A single tryptophan, the only one in its chain, sits in a loop among prolines and alanines on our target, a CheW-like domain-containing protein from Bordetella. The site we are exploring runs from this loop across neighbouring strands and helices, and the binder is a 70-residue miniprotein.

Target sequence: MASPGPRARTSGTRTRRLFLRFDIGTERYALAASDIVRILPLMPLKRLPAAPAWVAGILLYGGEPVPVVDLSALATAQAAAVQASTRLAVVAYRPTPGAAGRHLGLLLEHATETVHYDTEEFQSYGLDNRDAPYLGPVLADARGMVQCVRIADLLPASVRERLFQDAEQAGAAP

Starting binder: SADENDPGLDEAERRLLRSLRRIEDGMKAGDDPLVTIAMDYPNAPPSARRMIRQLLSLNGLSPDALDAFQ

Predicted starting complex, target first:
Amino acid sequence: MASPGPRARTSGTRTRRLFLRFDIGTERYALAASDIVRILPLMPLKRLPAAPAWVAGILLYGGEPVPVVDLSALATAQAAAVQASTRLAVVAYRPTPGAAGRHLGLLLEHATETVHYDTEEFQSYGLDNRDAPYLGPVLADARGMVQCVRIADLLPASVRERLFQDAEQAGAAP
Amino acid sequence: SADENDPGLDEAERRLLRSLRRIEDGMKAGDDPLVTIAMDYPNAPPSARRMIRQLLSLNGLSPDALDAFQ
């Protein structure tokens, strides 16, 4: 049963931000709109046979190949379900500090709903996330716990280097 | 639900809502998901263009449909 919350806000400061809600299995996650360039429907990807299984492939976006991570496969070793609610999120991604901004794709289940969350309500959950550093702080909404995703911590260094070799090697000049 | 006209939204938030609405509108109109792929075709490099044309052909769409997006 959903209840509308009061829309009371303090004057002069906004901490409520828009998030894209998505799922991995029965667990609820959120991705900040500030990280998102565009949401696309599920579409065919060019496969990368040598990459980890959780790299779904390459998306063509604006004429550039963009590597795509399947977050369900990354988190659970089970590929995302192929459904109408499965979406591709193109996100802003910086492979190394100081590098030019690039794009990364995320394959997300049930990624059709947005929610406003007060960013100051996100808290550390109290468990060490060393095995999944991309899992950020959590909050509780009316339907339970939601966990934020940290894009910057998504890729291990070795995978990042293989997927973005041209950006890292070309960063000194031309 | 969030509204694109909310004056508190920044550009990224408005862009997210617009992206989701565009997909929803396409689904209500019965658009093939391949239309979204075809819309990106003019900016694709040659190897990606060949892949897009192949995907359209495999789904029973003429490559001539791509001319509508140029």

Every structure and binding outcome here is a computer prediction, not a measurement. Each round mutates the binder and compares it with the baseline, the best design so far. Mutations carry forward only when they yield a new baseline.

## Round 1: position 8

The binder's Gly8 lies in a loop and grazes target Arg14. What does aspartate in place of Gly8 do to complex formation?

Result: It is predicted to leave complex formation essentially unaffected, so the baseline stands. Asp8 hydrogen-bonds to Arg14 through its own backbone. No salt bridge appears, which may be why the added charge earns nothing.

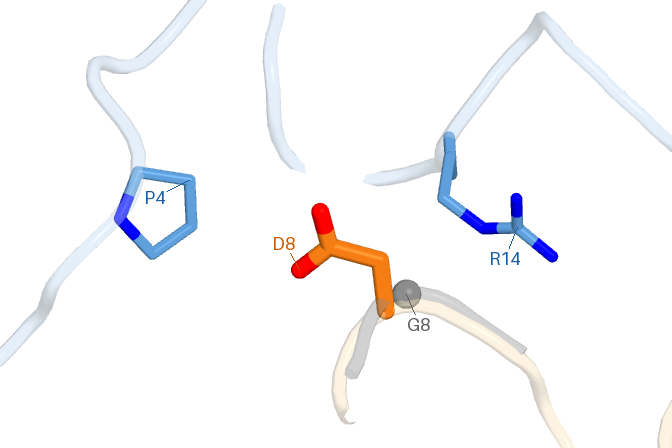
Aspartate in place of Gly8 near target Pro4 and Arg14, with the old side chain grey, the new one orange and target residues blue. Dashes in these pictures mark polar contacts in a single prediction; a bond that most other predictions lack is treated as absent in the text.

## Round 2: position 13

In the binder's first helix, Glu13 hydrogen-bonds to the backbone of target Leu18 and rests against Leu18 and Ala33. Could tyrosine in place of Glu13 weaken the interaction?

Result: Yes, it likely weakens it greatly, and the baseline is kept. The variant has no reliable placement on the target. A bulky ring probably cannot reproduce the way glutamate reaches the target's backbone.

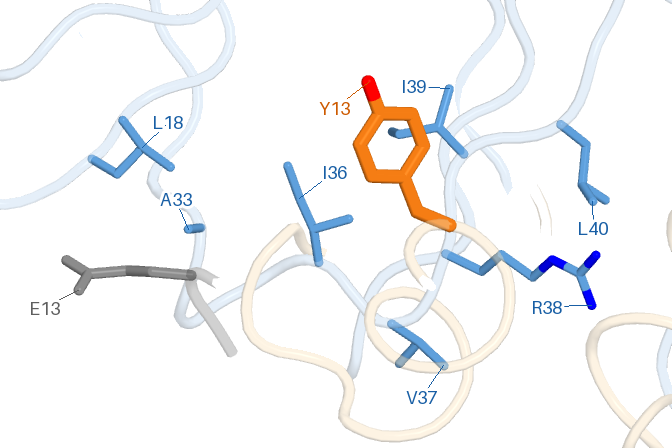
Tyrosine in place of Glu13, overlaid on the earlier pose near target Leu18, Ala33 and Ile36.

## Round 3: positions 12, 19 and 34

In the first helix, Ala12 brushes target Ala33 and Ser34, and Ser19 packs against target Ile39. The binder's loop residue Leu34 has no lasting contact. Should we expect serine in place of Ala12, glutamine in place of Ser19 and aspartate in place of Leu34 to leave binding intact, or change it?

Result: Predicted binding changes for the better, and all three mutations enter the baseline. Ser12 remains peripheral, while Gln19 lies against target Arg38 and hydrogen-bonds to the Ile39 backbone. Asp34 forms a salt bridge with Arg38, packs against target Tyr61 and makes a backbone-to-backbone hydrogen bond with target Gly62.

The pose also shifts: the binder's Asp32 now pairs with Arg38, and its Arg22 no longer sits near that like charge. Giving Arg38 acidic neighbours plausibly helps, though no single mutation can take the credit.

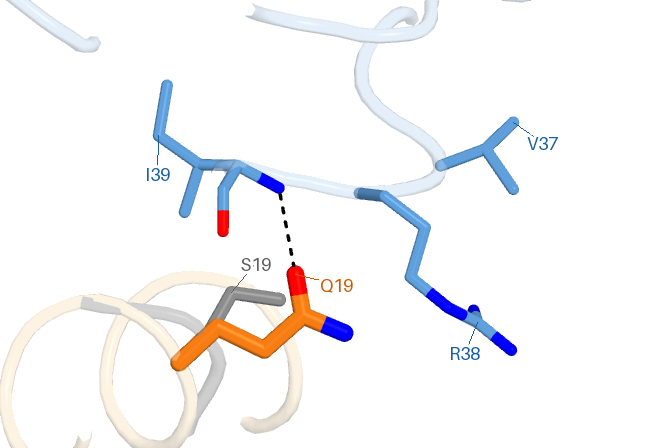
Glutamine in place of Ser19, with target Val37, Arg38 and Ile39.

## Round 4: position 39

The binder's Met39, in a loop, makes no steady contact with the target. How does threonine in place of Met39 affect complex formation?

Result: Complex formation is predicted to be favoured, and Thr39 joins the baseline. It packs against target Lys46, and the binder's Leu55 gains contact with target Pro67. A short, branched side chain may settle against this stretch more readily than flexible methionine.

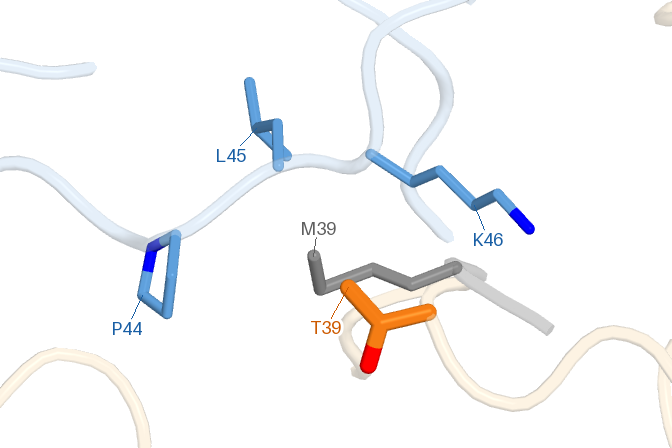
Threonine in place of Met39, with target Pro44, Leu45 and Lys46.

## Round 5: positions 51 and 58

In the binder's second helix, Met51 nestles among target Ile58, Pro65, Val66, Pro67 and Phe164, while Leu58 meets target Pro52, Val159 and the lone tryptophan, Trp54. Could tyrosine in place of Met51 and tryptophan in place of Leu58 weaken the interaction?

Result: Yes, they likely weaken it, so neither is kept. Tyr51 gains a hydrogen bond to the backbone of target Leu163 but loses Val66, Pro67 and Phe164. Trp58 trades its hydrophobic partners for target Arg162. One or both rings may be too large and rigid for these surfaces.

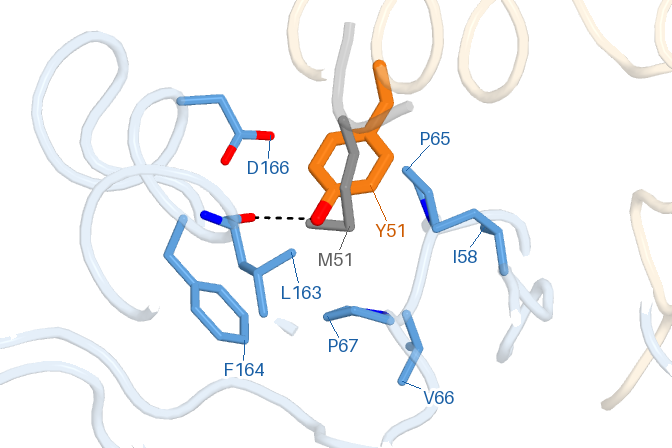
Tyrosine in place of Met51, with target Ile58, Pro65, Pro67, Leu163 and Phe164.

## Round 6: positions 17, 37 and 59

Leu17, in the first helix, touches target Leu18 and Thr114, and Ile37, in the binder's strand, touches target Met43 and Leu45. Asn59, in the second helix, hydrogen-bonds to the backbone of target Ala50 and Ala51 and contacts Pro52. Will tryptophan in place of Leu17, leucine in place of Ile37 and tryptophan in place of Asn59 leave binding intact, or change it?

Result: Predicted binding stays about the same, as does the baseline. Trp17 keeps only Leu18, and Leu37 swaps Leu45 for target Pro44. Trp59 gives up the hydrogen bonds but covers target Ala51, Pro52 and Val55. Gains and losses may simply cancel.

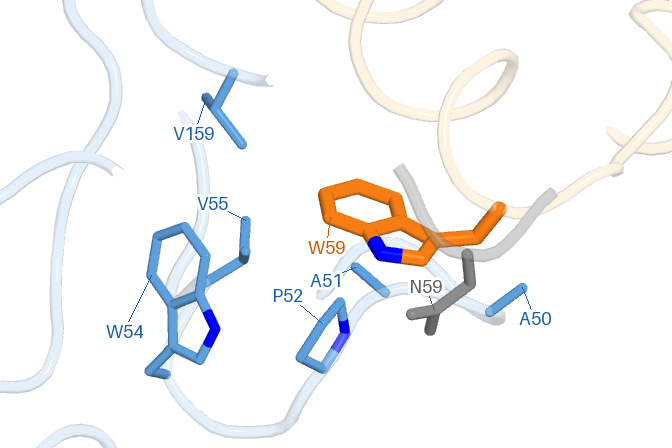
Tryptophan in place of Asn59, with target Ala50, Ala51, Pro52 and Val55.

## Round 7: positions 13 and 34

The binder's Glu13 bonds to the target's Leu18 backbone, and its Asp34 engages target Arg38, Tyr61 and Gly62. What do aspartate in place of Glu13 and asparagine in place of Asp34 mean for complex formation?

Result: Complex formation is predicted to be strongly disfavoured, and both mutations are dropped. No trustworthy pose emerges. Asp13 keeps the charge but has less reach, whereas Asn34 keeps the size but cannot form a salt bridge. Either could be responsible.

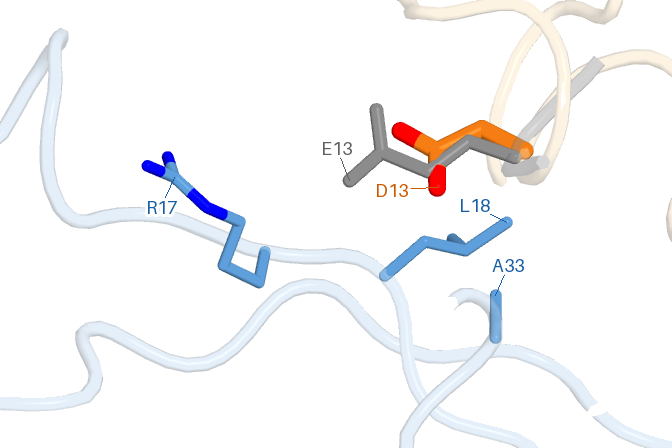
Aspartate in place of Glu13, with target Arg17, Leu18 and Ala33.

## Round 8: position 13

Glu13 both packs against target Leu18 and bonds to its backbone. Could methionine in place of Glu13, similar in length but nonpolar, weaken the interaction?

Result: Yes, the predicted weakening is severe, and Glu13 stays. The variant cannot be placed with confidence. Since this mutation comes alone, it suggests that length is not enough and that the carboxylate matters.

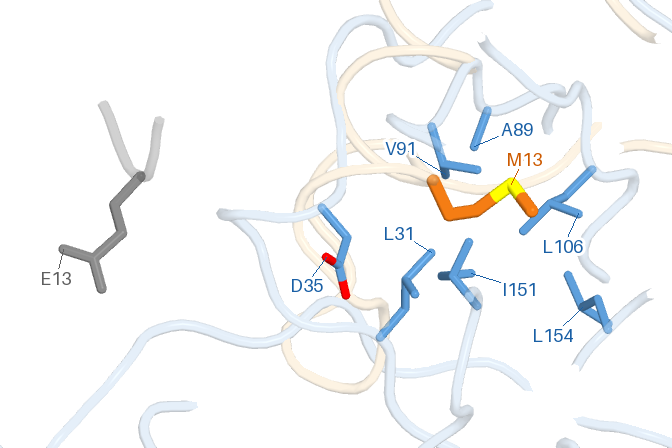
Methionine in place of Glu13, overlaid on the earlier pose, with target residues including Leu31, Asp35, Val91 and Leu106.

## Round 9: positions 1, 48 and 54

The binder's Ser1 has no stable contact. In the second helix, Ala48 skims target Ile58, Leu60 and Pro65, and Gln54 packs against and hydrogen-bonds to target Arg162. Should we expect glutamate in place of Ser1, serine in place of Ala48 and leucine in place of Gln54 to preserve binding, or change it?

Result: Predicted binding changes for the worse, and the baseline holds. Neither Glu1 nor Ser48 steadily touches the target, and Leu54 only brushes target Leu163. The binder's Val35, Pro45 and Met51 also lose some packing. Removing the polar link to Arg162 may contribute, as may putting a hydroxyl beside a hydrophobic patch.

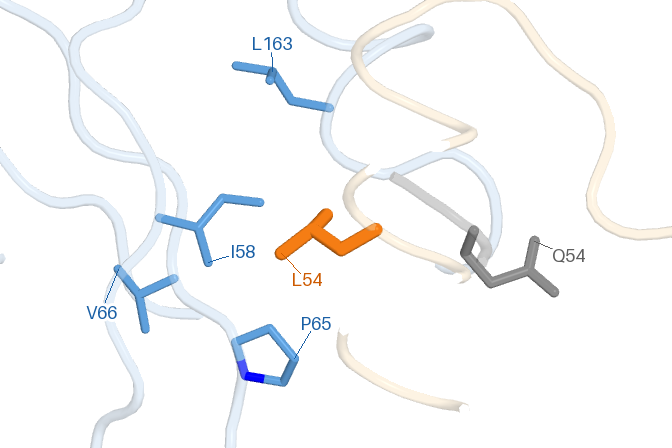
Leucine in place of Gln54, with the old binder overlaid on the new pose and target Ile58, Pro65, Val66 and Leu163 drawn.

## Round 10: positions 13, 15 and 16

Along the first helix, Glu13 bonds to the backbone of target Leu18, Arg15 bonds to that of target Ile36 and Val37, and Leu16 packs against target Ala33, Ile36, Ile39 and Thr114. How does complex formation fare with aspartate in place of Glu13, tryptophan in place of Arg15 and phenylalanine in place of Leu16?

Result: It is predicted to be heavily disfavoured, so none is retained. The binder adopts a different pose, in which Phe16 still finds hydrophobic partners, Asp13 merely packs against Leu18, and Trp15 hardly reaches the target. The lost hydrogen bonds at positions 13 and 15 probably helped to position this helix.

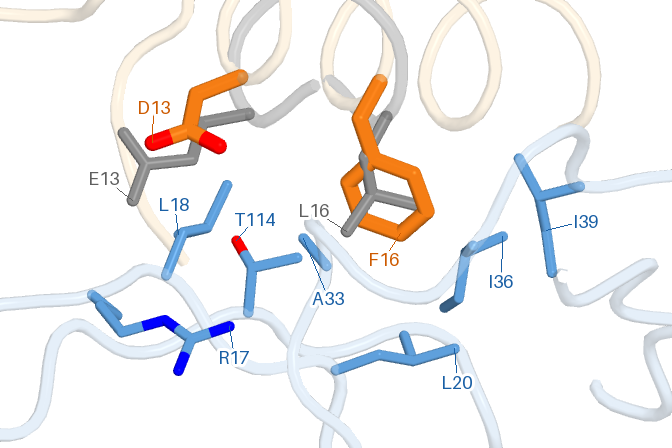
Phenylalanine in place of Leu16 and aspartate in place of Glu13, with target Leu18, Leu20, Ala33, Ile36 and Ile39.

## Round 11: positions 29, 48 and 51

The binder's loop residue Ala29 touches target Met43. Its Ala48 skims the patch around target Ile58 and Pro65, where Met51 packs. Could methionine in place of Ala29, glycine in place of Ala48 and histidine in place of Met51 weaken the interaction?

Result: Yes, they likely weaken it a great deal, and the baseline remains. Met29 still touches Met43, but Gly48 only grazes target Gly63, and His51 retains just Pro65. A polar ring probably suits this hydrophobic patch poorly, and glycine may loosen the helix.

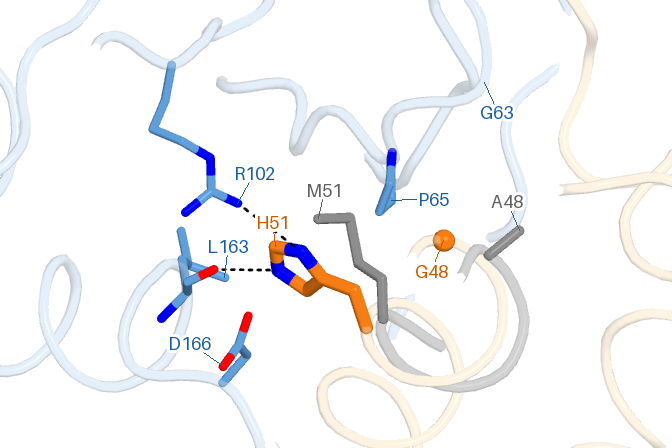
Histidine in place of Met51 and glycine in place of Ala48, with the old binder overlaid on the new pose near target Gly63, Pro65 and Leu163.

## Round 12: positions 13, 19 and 29

The binder's Glu13 and Gln19 bond to the target backbone at Leu18 and Ile39 respectively, and its Ala29 meets target Met43. Will leucine in place of Glu13, lysine in place of Gln19 and serine in place of Ala29 leave binding intact, or change it?

Result: Predicted binding becomes far worse, with no dependable pose, and all three are discarded. Losing Glu13 could be enough, judging from rounds 2 and 8. Lys19 might also be repelled by target Arg38.

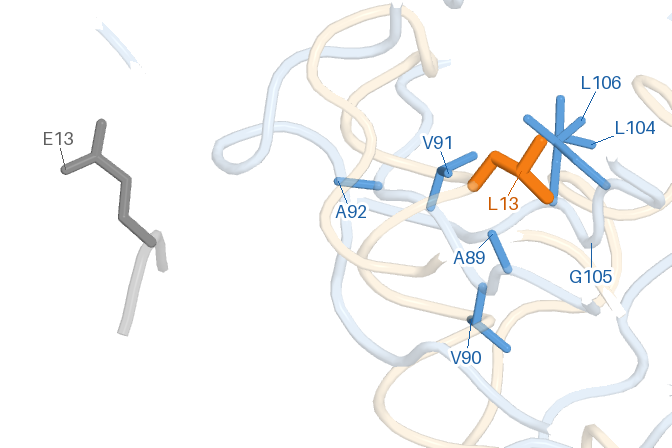
Leucine in place of Glu13, overlaid on the earlier pose, with target residues including Ala89, Val91 and Leu106.

## Round 13: position 28

The binder's Lys28, in a loop, lightly touches target Pro41. What does tyrosine in place of Lys28 do to complex formation?

Result: No appreciable effect is predicted, so Lys28 stays. Tyr28 packs against target Leu40 and Pro41, but the binder's Ile23 loses target Ile39 and its Ala29 loses target Met43. The ring seems to redistribute packing without improving it.

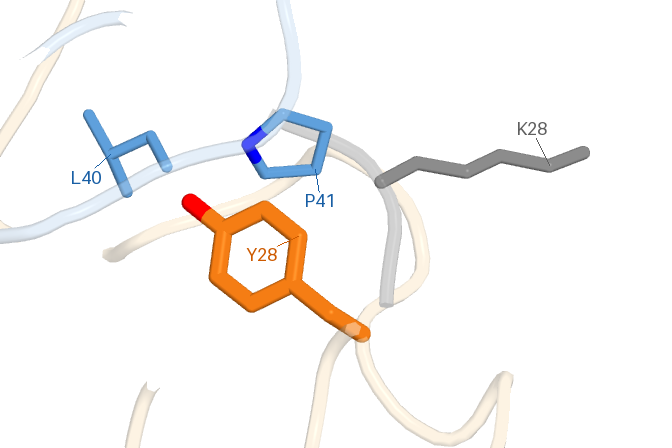
Tyrosine in place of Lys28, with the old binder overlaid on the new pose beside target Leu40 and Pro41.

## Round 14: position 29

Next along that loop, Ala29 rests on target Met43. Could isoleucine in place of Ala29 weaken the interaction?

Result: Unlikely; it is expected to stay similar, and the baseline is unchanged. Ile29 keeps Met43 and adds target Leu40. There appears to be room for a larger hydrophobic group here, but little reward.

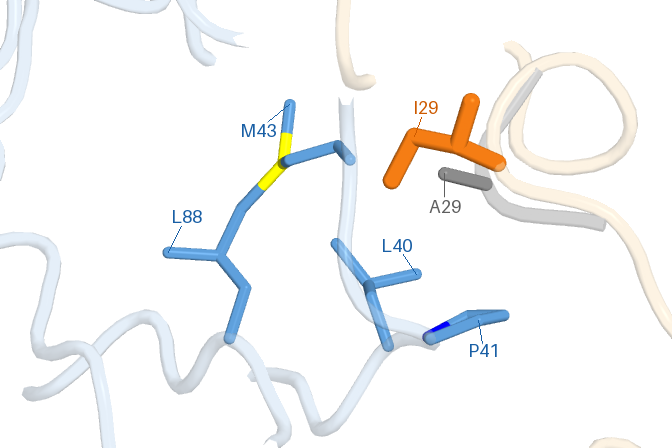
Isoleucine in place of Ala29, with target Leu40, Pro41, Met43 and Leu88.

## Round 15: position 69

Phe69, in the binder's third helix, leans on target Leu48. Should we expect isoleucine in place of Phe69 to leave binding intact, or change it?

Result: Predicted binding is left more or less intact, and the mutation is not adopted. Ile69 makes no lasting contact, which suggests that the ring's packing contributes little.

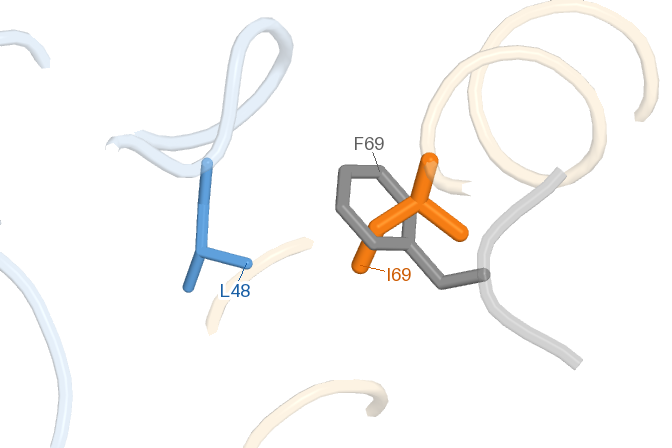
Isoleucine in place of Phe69, with the old binder overlaid on the new pose beside target Leu48.

## Round 16: positions 38 and 54

Ala38, just beyond the binder's strand, touches target Ile58, while the binder's Gln54 packs against and hydrogen-bonds to target Arg162. How do isoleucine in place of Ala38 and arginine in place of Gln54 affect complex formation?

Result: Complex formation is predicted to be favoured, and both enter the baseline. Ile38 packs along target Ile58, Leu59 and Leu60 and makes a backbone-to-backbone hydrogen bond with Ile58. Arg54 lies against target Arg162 and Leu163 and forms a salt bridge with target Asp166.

Branched isoleucine suits strand-like pairing, and arginine offers a charged tip on a long stem that can pack. Both are plausible contributors, but their shares cannot be separated.

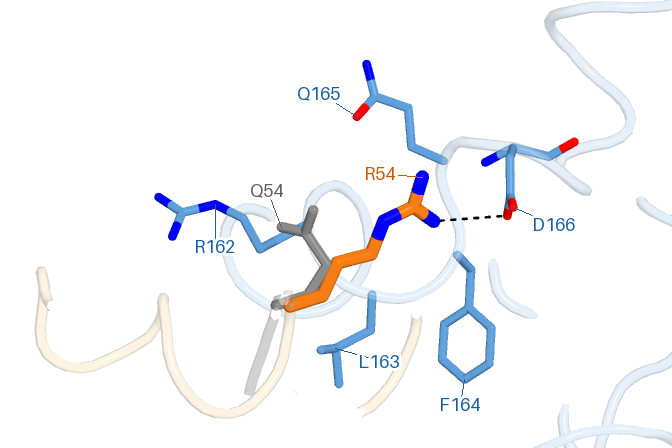
Arginine in place of Gln54, with target Arg162, Leu163 and Asp166.

## Round 17: positions 12, 30 and 56

The binder's Ser12 brushes target Ala33 and Ser34, its loop residue Gly30 grazes target Met43, and Leu56, in the second helix, covers target Ala50 and Ala51. Could aspartate in place of Ser12, serine in place of Gly30 and isoleucine in place of Leu56 weaken the interaction?

Result: Unlikely; the prediction is much the same, and the baseline stands. Asp12 packs against Ser34, Ser30 stays marginal, and Ile56 keeps Ala50 while the binder's Asn59 picks up packing against Ala51. These look like small exchanges at the rim of the interface.

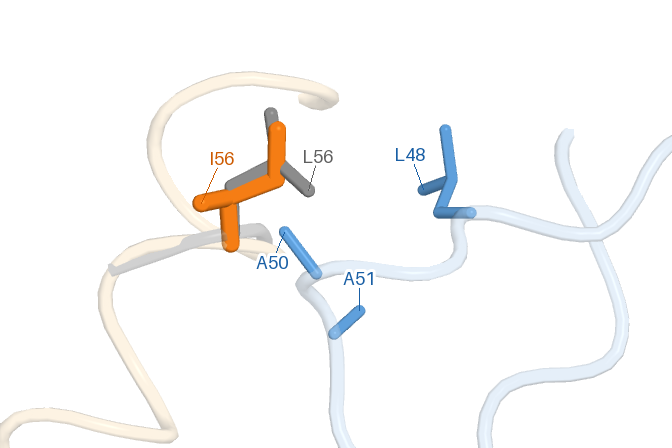
Isoleucine in place of Leu56, with target Leu48, Ala50 and Ala51.

## Round 18: position 19

The binder's Gln19 lies against target Arg38 and bonds to the Ile39 backbone. Will methionine in place of Gln19 leave binding intact, or change it?

Result: Predicted binding is essentially intact, and Gln19 is kept. Met19 packs along target Val37, Arg38 and Ile39 without the hydrogen bond, and the binder's Arg15 loses its bond to Val37. Here, unlike at position 13, packing can apparently stand in for a polar contact.

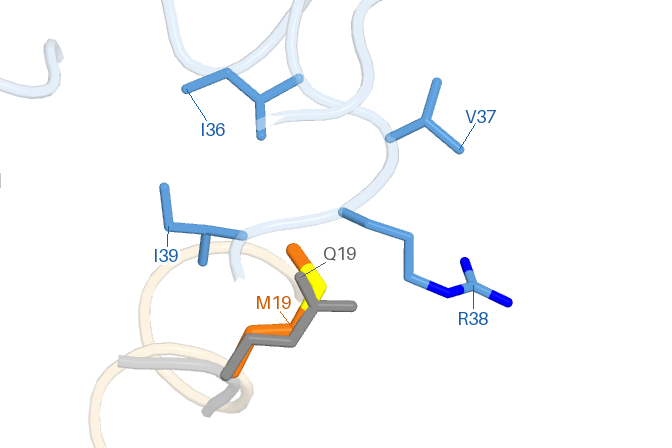
Methionine in place of Gln19, with target Ile36, Val37, Arg38 and Ile39.

## What the target wants

The best design is the baseline from round 16, carrying Ser12, Gln19, Asp34, Ile38, Thr39 and Arg54. It is predicted to bind far better than the starting binder, with a confidently modelled interface.

Final binder: SADENDPGLDESERRLLRQLRRIEDGMKAGDDPDVTIITDYPNAPPSARRMIRRLLSLNGLSPDALDAFQ

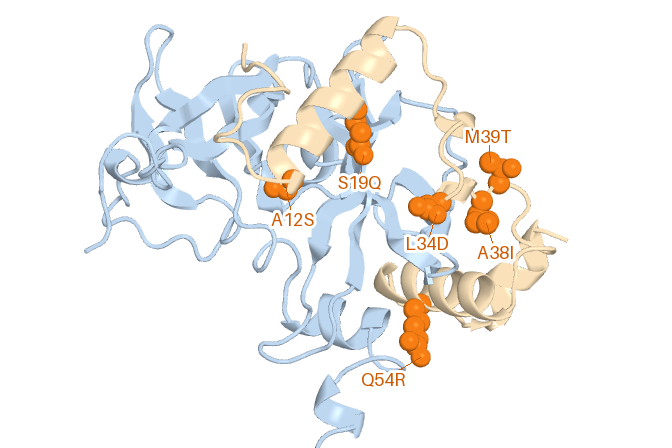
The whole final complex, with the target pale blue, the binder pale orange and side chains that differ from the start as orange spheres.

In the binder's first helix, the predictions favour glutamate at position 13 above all, reaching the backbone of target Leu18. Every variant lacking it fares far worse. Arg15 adds backbone hydrogen bonds, while Leu16, Leu17, Leu20 and Ile23 cover the hydrophobic surface around target Leu18 and Ile39. Position 19 accepts glutamine or methionine.

In the middle of the binder, the favoured designs set Asp32 and Asp34 beside target Arg38, pair the backbones of Thr36 and Ile38 with target Leu60 and Ile58, and place a compact threonine at 39 against target Lys46. In the second helix, they keep Met51 and Leu58 on the patches around target Pro65 and Trp54, with Arg54 reaching target Asp166. Of the adopted mutations, only Thr39 is tested alone.

The predictions argue against replacing Glu13, even with aspartate. More tentatively, because these mutations come in groups, they argue against rings at binder positions 51 and 58, serine or glycine at 48, and leucine at 54. Extra hydrophobic contact at 28 or 29 brings no predicted gain.